A nanobody against a molybdopterin synthase sulfur carrier subunit

The binder covers a patch of strands on the target, along with neighbouring loops, the edge of a helix and the glycine-rich tail. This surface, which mixes hydrophobic and polar side chains, belongs to the sulfur carrier subunit of molybdopterin synthase from Chloroflexota. Every structure and every effect on binding described here comes from a prediction model, not from measurement.

Target sequence: MNTQSNESKPANNRLDNYDSVTIELFGTARLLAGKNKISITYDNPTHLWELLRKLADIEPKLVGIVISNDRNSLTKSFILNLNGDRFVTDMNEVVVSGDNVLIFSSQSGG

Starting nanobody: QVQLVESGGGLVQVGGSLRLSCVVSGSVSNMYLMGWYRQAPGKRREMVADIFSNGITDYAGSVKGRFTISRDNAKKTSYLQMNNVKPEDTGVYYCRLLGGRSYWGQGTQVTVSS

Co-folded model of the target and the binder:
Amino acid sequence: MNTQSNESKPANNRLDNYDSVTIELFGTARLLAGKNKISITYDNPTHLWELLRKLADIEPKLVGIVISNDRNSLTKSFILNLNGDRFVTDMNEVVVSGDNVLIFSSQSGG
Amino acid sequence: QVQLVESGGGLVQVGGSLRLSCVVSGSVSNMYLMGWYRQAPGKRREMVADIFSNGITDYAGSVKGRFTISRDNAKKTSYLQMNNVKPEDTGVYYCRLLGGRSYWGQGTQVTVSS
């Protein structure tokens, strides 16, 4: 059946939608950012550390609390789950378009 | 084939209560996160409440203290208890499941009238 939405963009602009990852923020991270979802566009595939650096650029309030000061990892109080399938500690993991990256306190979520 | 079916929507008076249900059918690898979103006319779909498989919840500020999300894993069902409803709660309510992939229901209309 049809996989394309009713709001199809031109082919090049649709690549932006196909080349994006959704970051979902919960609890403290959501409150600090003031939003629960952030869509990040990138060259596909990309690494989690690269995604975190882009997130830090978009939401600098997260740096030092959720995102480490060097912007390469999460702080010790936060964890990451990919797609609701698995927790990930290796920021060299590759993510692909359509992935959901969930970030929440290590004492909550999952 | 995974399907999410919402029920329980309808007309409710300001200050009243309504309970929404979402039943998941089909084979799904896991049911890590179940949630409720809503969309008012002309607005973007917004998060209302989420509940993780371990029972921990997260709520939008506009509904915290009035709405309660719960789940029954044996019945593969999530519930949204809506108390003390307000006109701004009017919209189409969608349930969501995240477990490997994200799945959405078709929505149920909630209309709050005075």

Residues are numbered sequentially along each chain, not by an antibody scheme. Each trial edits the nanobody's parent sequence, meaning the best design so far, and is compared with it.

The binder's Tyr32, in CDR1, rests against the target's Asn81, Gly84, Leu102 and Gly110, and hydrogen-bonds to the Gly110 backbone. What does p.Tyr32Trp do? Result: a large predicted loss. The model cannot place the binder reliably, perhaps because the double ring is too bulky for this spot.

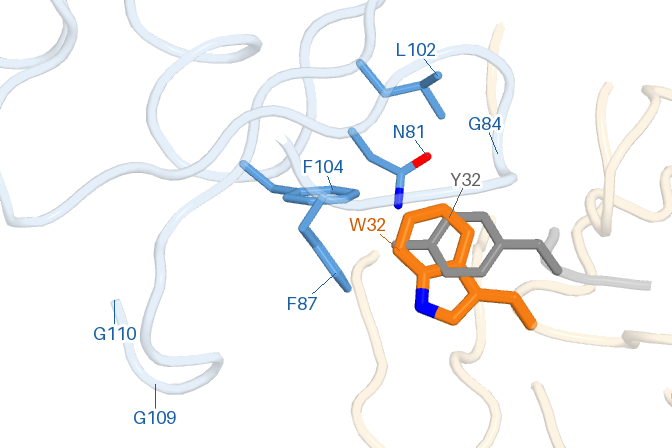
The edit p.Tyr32Trp near the target's Asn81, Gly84 and Leu102, with the old side chain gray, the new one orange and target residues blue. Dashes in these pictures mark polar contacts in a single prediction; only those that persist from model to model count as bonds in the text.

What if the same tyrosine gives up the hydroxyl it can offer to the target's Gly110, through p.Tyr32Phe? Result: predicted affinity rises, and Phe32 joins the parent sequence. The ring keeps the target's Asn81, Gly84 and Leu102, leaves Gly110 and gains Phe87. A nonpolar ring of this size seems to suit the site better than one with a polar tip.

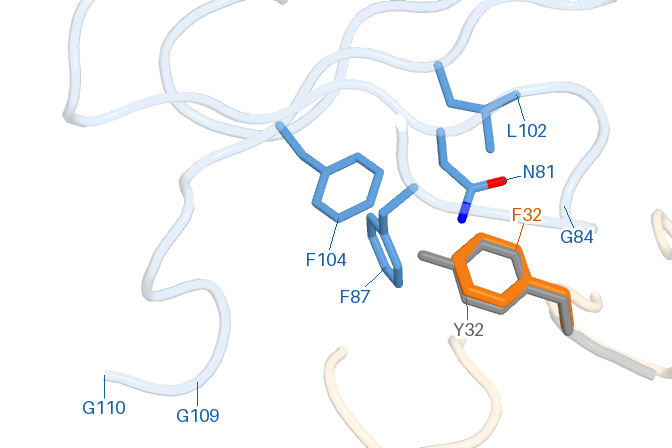
The edit p.Tyr32Phe beside the target's Asn81, Gly84, Phe87 and Leu102.

Gly99, in the binder's CDR3, only grazes the target's Asn83 and Asp85. How does p.Gly99Ser fare? Result: the modelled interaction gets much weaker. Serine brushes the target's Asn83 and Gly84, but the binder shifts, losing hydrogen bonds from its Asn30 and Tyr37 to the target's Asp85 and Asn36, respectively. The loop may need a backbone shape that glycine adopts most easily.

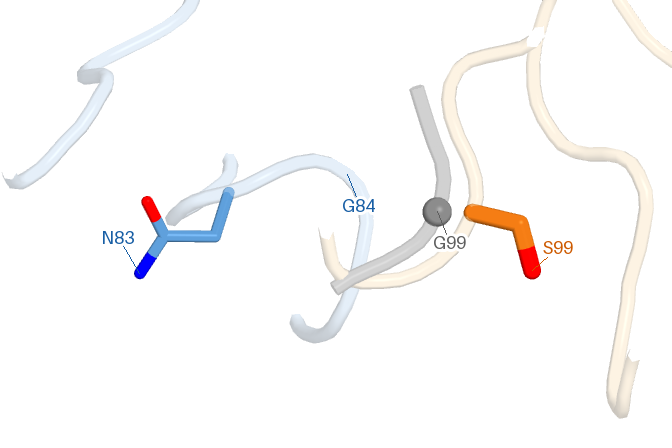
The edit p.Gly99Ser near the target's Asn83 and Gly84.

The binder's Asn30 hydrogen-bonds to the target's Asp85 and Gly84 backbone, and its Leu33 lies against Phe26. Its Asp58, in CDR2, hydrogen-bonds to the target's Gly27 backbone and forms a salt bridge with Arg30. What follows from p.Asn30Arg, p.Leu33Ile and p.Asp58Thr together? Result: predicted affinity falls sharply, and no dependable arrangement emerges. Threonine cannot make the salt bridge, but the blame cannot be divided among the edits.

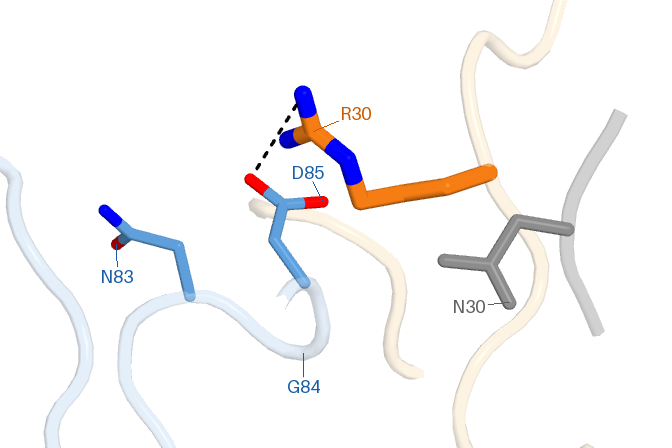
The edit p.Asn30Arg near the target's Asn83, Gly84 and Asp85.

What happens when p.Leu33Gln alone changes the binder's CDR1 contact with the target's Phe26? Result: a large predicted loss, with the binder's position left uncertain. A polar amide is probably a poor replacement for leucine's hydrocarbon against that aromatic ring.

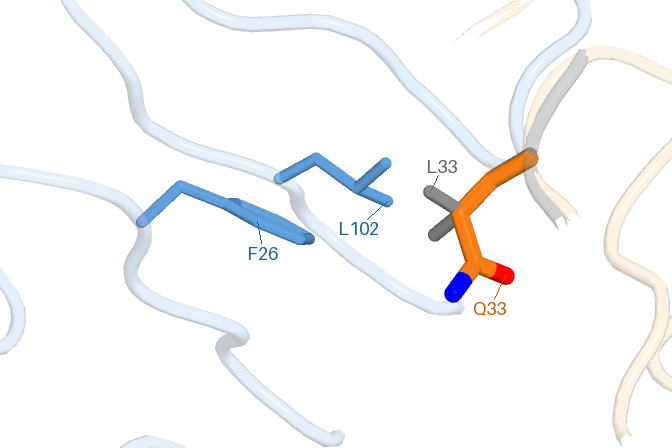
The edit p.Leu33Gln, laid onto the earlier design's pose, near the target's Phe26 and Leu102.

The binder's Asp58 holds the target's Gly27 and Arg30. In CDR3, Gly100 hydrogen-bonds through its backbone to the target's Asp85 and Asn83 backbone, while Ser102 has no lasting contact. How do p.Asp58Pro, p.Gly100Arg and p.Ser102Asn fare together? Result: the modelled interaction weakens greatly, and the model settles on no trustworthy complex. Losing the negative charge or crowding the loop could each contribute.

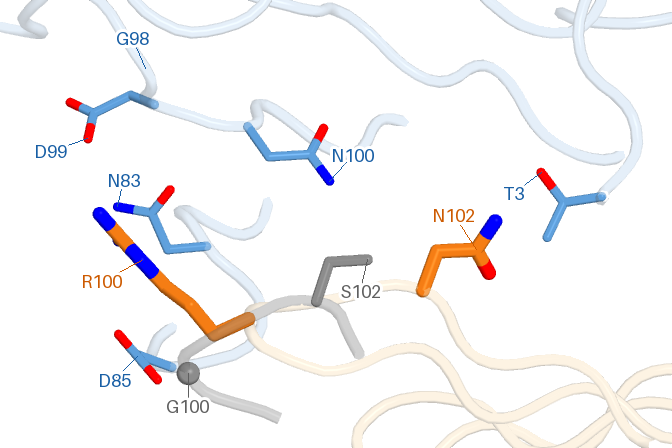
The edits p.Gly100Arg and p.Ser102Asn near the target's Asn83, Asp85 and Asp99.

The binder's Leu98, in CDR3, nestles against the target's Asn83, Gly84 and Leu102. What does swapping it for an isomer, p.Leu98Ile, do? Result: predicted affinity falls. The binder shifts, and isoleucine retains only the Leu102 contact. Branching nearer the backbone probably fits less well against the target's loop.

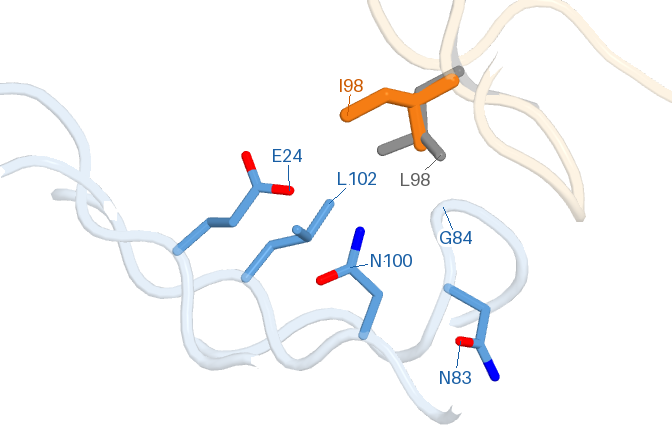
The edit p.Leu98Ile near the target's Asn83, Gly84 and Leu102.

The binder's Asn30 and Gly100 hydrogen-bond to the target's stretch from Asn83 to Asp85, while Phe52, in CDR2, meets the target's Phe26 and Phe104. What comes of p.Asn30Thr, p.Phe52Val and p.Gly100Tyr? Result: a large predicted loss, without a reliable placement. Valine offers less surface to the two rings and tyrosine may crowd CDR3, though neither effect is isolated.

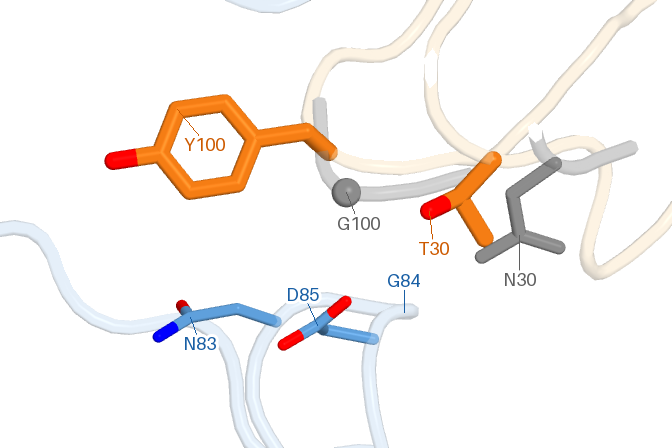
The edits p.Gly100Tyr and p.Asn30Thr near the target's Asn83, Gly84 and Asp85.

The binder's Gly100 uses only its backbone to bond with the target's Asn83 and Asp85. What does a positive side chain, p.Gly100Lys, bring? Result: the modelled interaction becomes far weaker. Lysine keeps the Asn83 backbone bond, leans on that residue and forms a salt bridge with the target's Asp99. However, the binder moves, and its Leu98 loses the target's Asn83, Gly84 and Leu102. The new charge pair apparently cannot repay the disturbed fit.

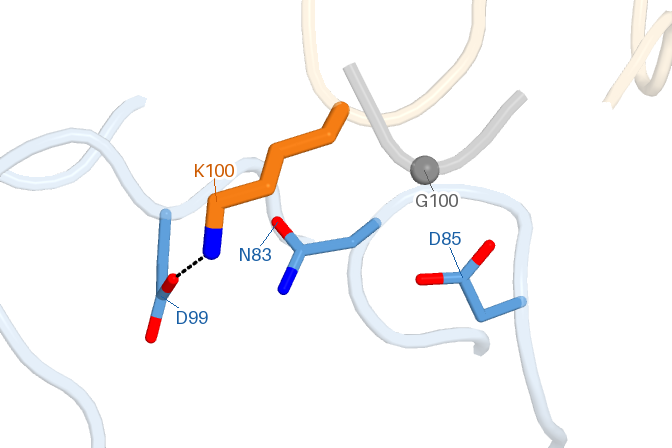
The edit p.Gly100Lys near the target's Asn83, Asp85 and Asp99.

How does p.Asp58Ser, a small neutral substitution, affect the binder where it meets the target's Gly27 backbone and Arg30? Result: predicted affinity drops steeply, and the docking becomes uncertain. Serine can hydrogen-bond but cannot form a salt bridge, which suggests that aspartate's carboxylate is an important anchor.

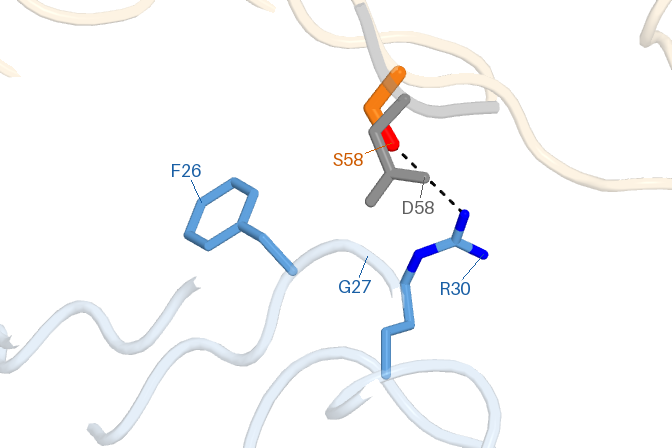
The edit p.Asp58Ser near the target's Phe26, Gly27 and Arg30.

The binder's Phe52 touches the target's Phe26 and Phe104, its Asp58 holds Gly27 and Arg30, and its Gly100 bonds to Asn83 and Asp85. What about p.Phe52Leu, p.Asp58Glu and p.Gly100Tyr together? Result: a large predicted loss, with no credible binding geometry. Glutamate preserves the charge, but the accompanying edits prevent us from judging its extra length.

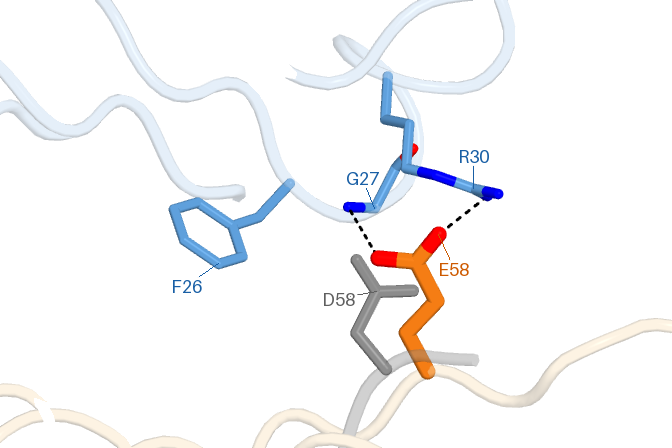
The edit p.Asp58Glu near the target's Phe26, Gly27 and Arg30.

In the binder's CDR2, Asp50 lies against the target's Phe26, Phe52 meets Phe26 and Phe104, and Ile56 now has no consistent contact. What do p.Asp50Val, p.Phe52Trp and p.Ile56Thr do? Result: the modelled interaction gets much stronger, and all three edits enter the parent sequence.

Val50 keeps the target's Phe26, Trp52 reaches Gly109 as well as both rings, and Thr56 hydrogen-bonds to the Gly109 backbone. The binder's Met47 gains Phe26 and its Asn54 gains Gly110. Lost are Phe32's contact with the target's Leu102 and the bonds from the binder's Tyr37 to Asn36 and Gly100 to Asp85. Removing a charge beside a ring, enlarging the aromatic surface and securing the tail may all help, but no edit can be credited alone.

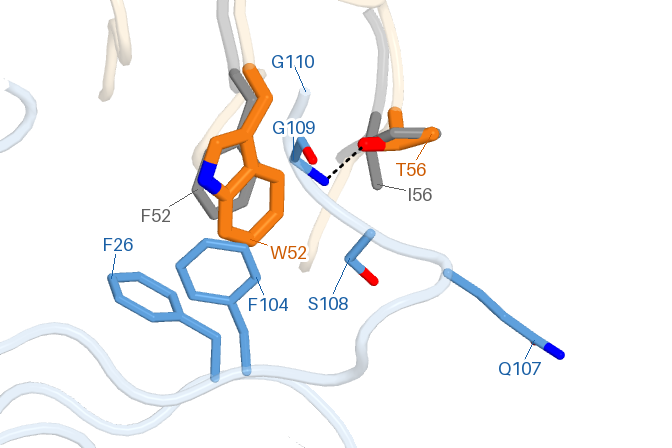
The edits p.Phe52Trp and p.Ile56Thr near the target's Phe26, Phe104 and Gly109.

The binder's Phe32 now contacts the target's Asn81, Gly84 and Phe87, its Trp52 covers Phe26, Phe104 and Gly109, and its Gly100 bonds to the Asn83 backbone. How do p.Phe32Ile, p.Trp52Thr and p.Gly100Tyr fare? Result: predicted affinity falls a long way, and the complex cannot be modelled with assurance. Removing two rings while adding bulk to CDR3 offers several possible causes.

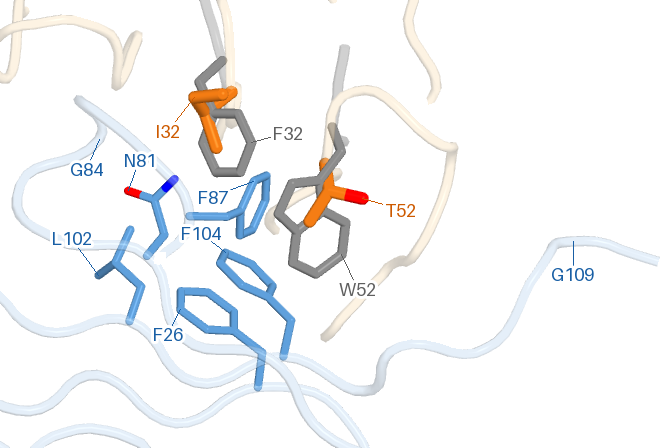
The edits p.Phe32Ile and p.Trp52Thr near the target's Phe26, Phe87 and Phe104.

The binder's Leu33 still rests on the target's Phe26. What does p.Leu33Pro do? Result: a large predicted loss, leaving no dependable pose. Proline is nonpolar, but it lacks leucine's reach and constrains the backbone, so shape probably matters here as well as hydrophobicity.

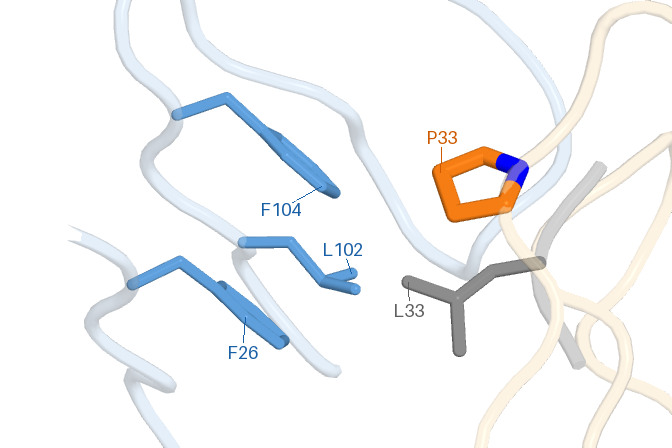
The edit p.Leu33Pro near the target's Phe26, Leu102 and Phe104.

What if p.Phe32Ser puts a small polar group where the binder's ring meets the target's Asn81, Gly84 and Phe87? Result: the modelled interaction is much weaker. Serine touches Gly84 and hydrogen-bonds to its backbone, but the binder shifts. Its Trp52 trades the target's Gly109 for Leu102, its Asn30 loses the Gly84 bond, and its Asn54 leaves Gly110. The ring seems to help position the whole interface.

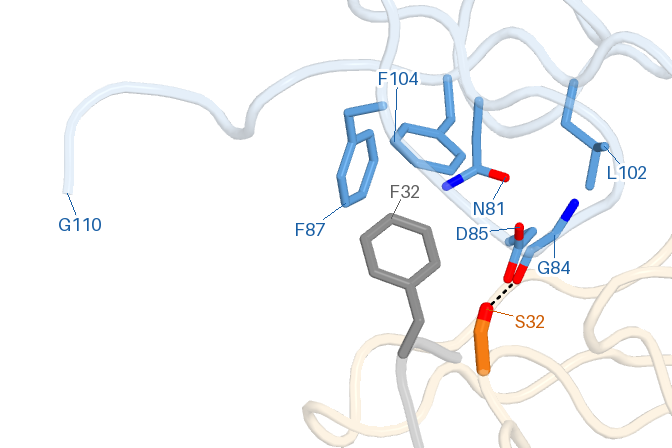
The edit p.Phe32Ser near the target's Asn81, Gly84 and Phe87.

The binder's Phe32 sits by the target's Asn81, Gly84 and Phe87, its Thr56 bonds to Gly109, and its Leu98 touches Asn83, Gly84 and Leu102. What follows from p.Phe32Asn, p.Thr56Asp and p.Leu98Ile? Result: predicted affinity falls heavily, with no secure placement. This agrees with the earlier predicted losses for Ser32 and Ile98, while the share of Asp56 remains unknown.

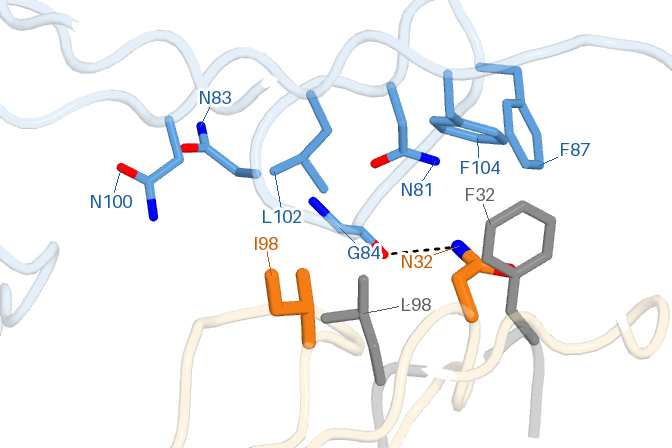
The edits p.Phe32Asn and p.Leu98Ile near the target's Gly84, Phe87 and Leu102.

The binder's Val50 lies against the target's Phe26. How does p.Val50Arg fare? Result: a large predicted loss, and the model finds no convincing fit. A long, charged side chain may be hard to accommodate beside the ring, with the target's positive Arg30 nearby.

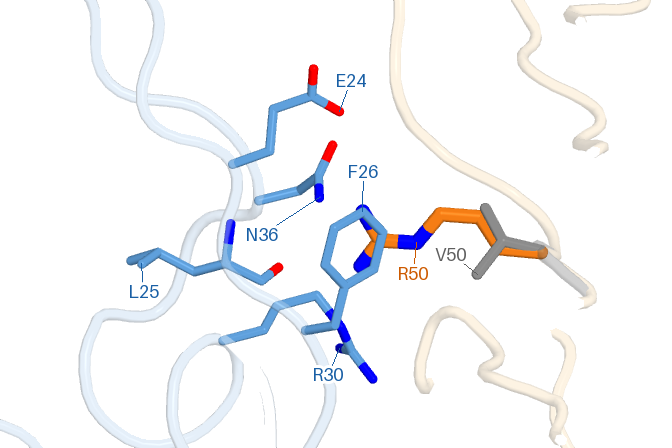
The edit p.Val50Arg, laid onto the earlier design's pose, near the target's Glu24, Phe26 and Arg30.

The binder's Gly100 shares a backbone hydrogen bond with the target's Asn83. What does p.Gly100Asn do? Result: the modelled interaction weakens greatly. The bond survives, so the contacts do not explain the loss. As with lysine, any side chain here may disturb the loop's preferred shape.

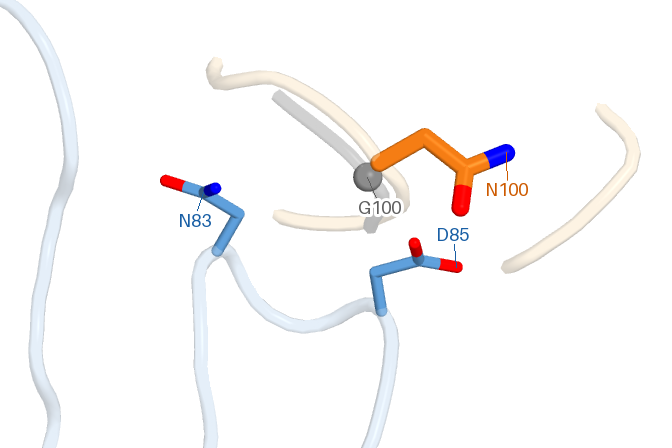
The edit p.Gly100Asn near the target's Asn83 and Asp85.

The best design overall carries p.Tyr32Phe, p.Asp50Val, p.Phe52Trp and p.Ile56Thr. Its interface is modelled with confidence and represents a large predicted gain over the start.

Final nanobody: QVQLVESGGGLVQVGGSLRLSCVVSGSVSNMFLMGWYRQAPGKRREMVAVIWSNGTTDYAGSVKGRFTISRDNAKKTSYLQMNNVKPEDTGVYYCRLLGGRSYWGQGTQVTVSS

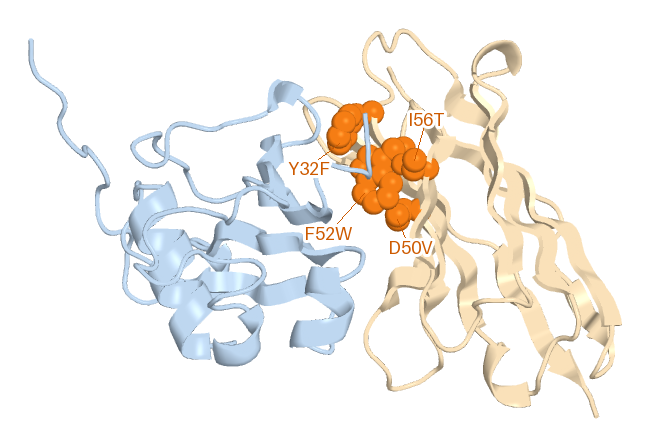
The final complex, with the target pale blue, the binder pale orange and side chains that differ from the start as orange spheres.

What does this target want from a binder? The predictions favor hydrophobic cover for its Phe26 and Phe104. The binder's Leu33, Met47, Val50 and Trp52 surround the first ring, and Trp52 also meets the second. At binder position 32 they favor phenylalanine, against the target's Asn81, Gly84 and Phe87, and at 98 leucine, against Asn83, Gly84 and Leu102.

Among polar contacts, they favor keeping the binder's Asp58 paired with the target's Arg30 and Gly27 backbone. The binder's Arg96 also pairs with Glu24, its Asn30 bonds to Gly84 and its Thr56 to Gly109, though none of these is tested alone. Glycine is favored at binder positions 99 and 100. The predictions argue against tryptophan or serine at 32, glutamine or proline at 33, arginine at 50, serine at 58 and isoleucine at 98, and against adding a polar contact at the expense of the surrounding fit.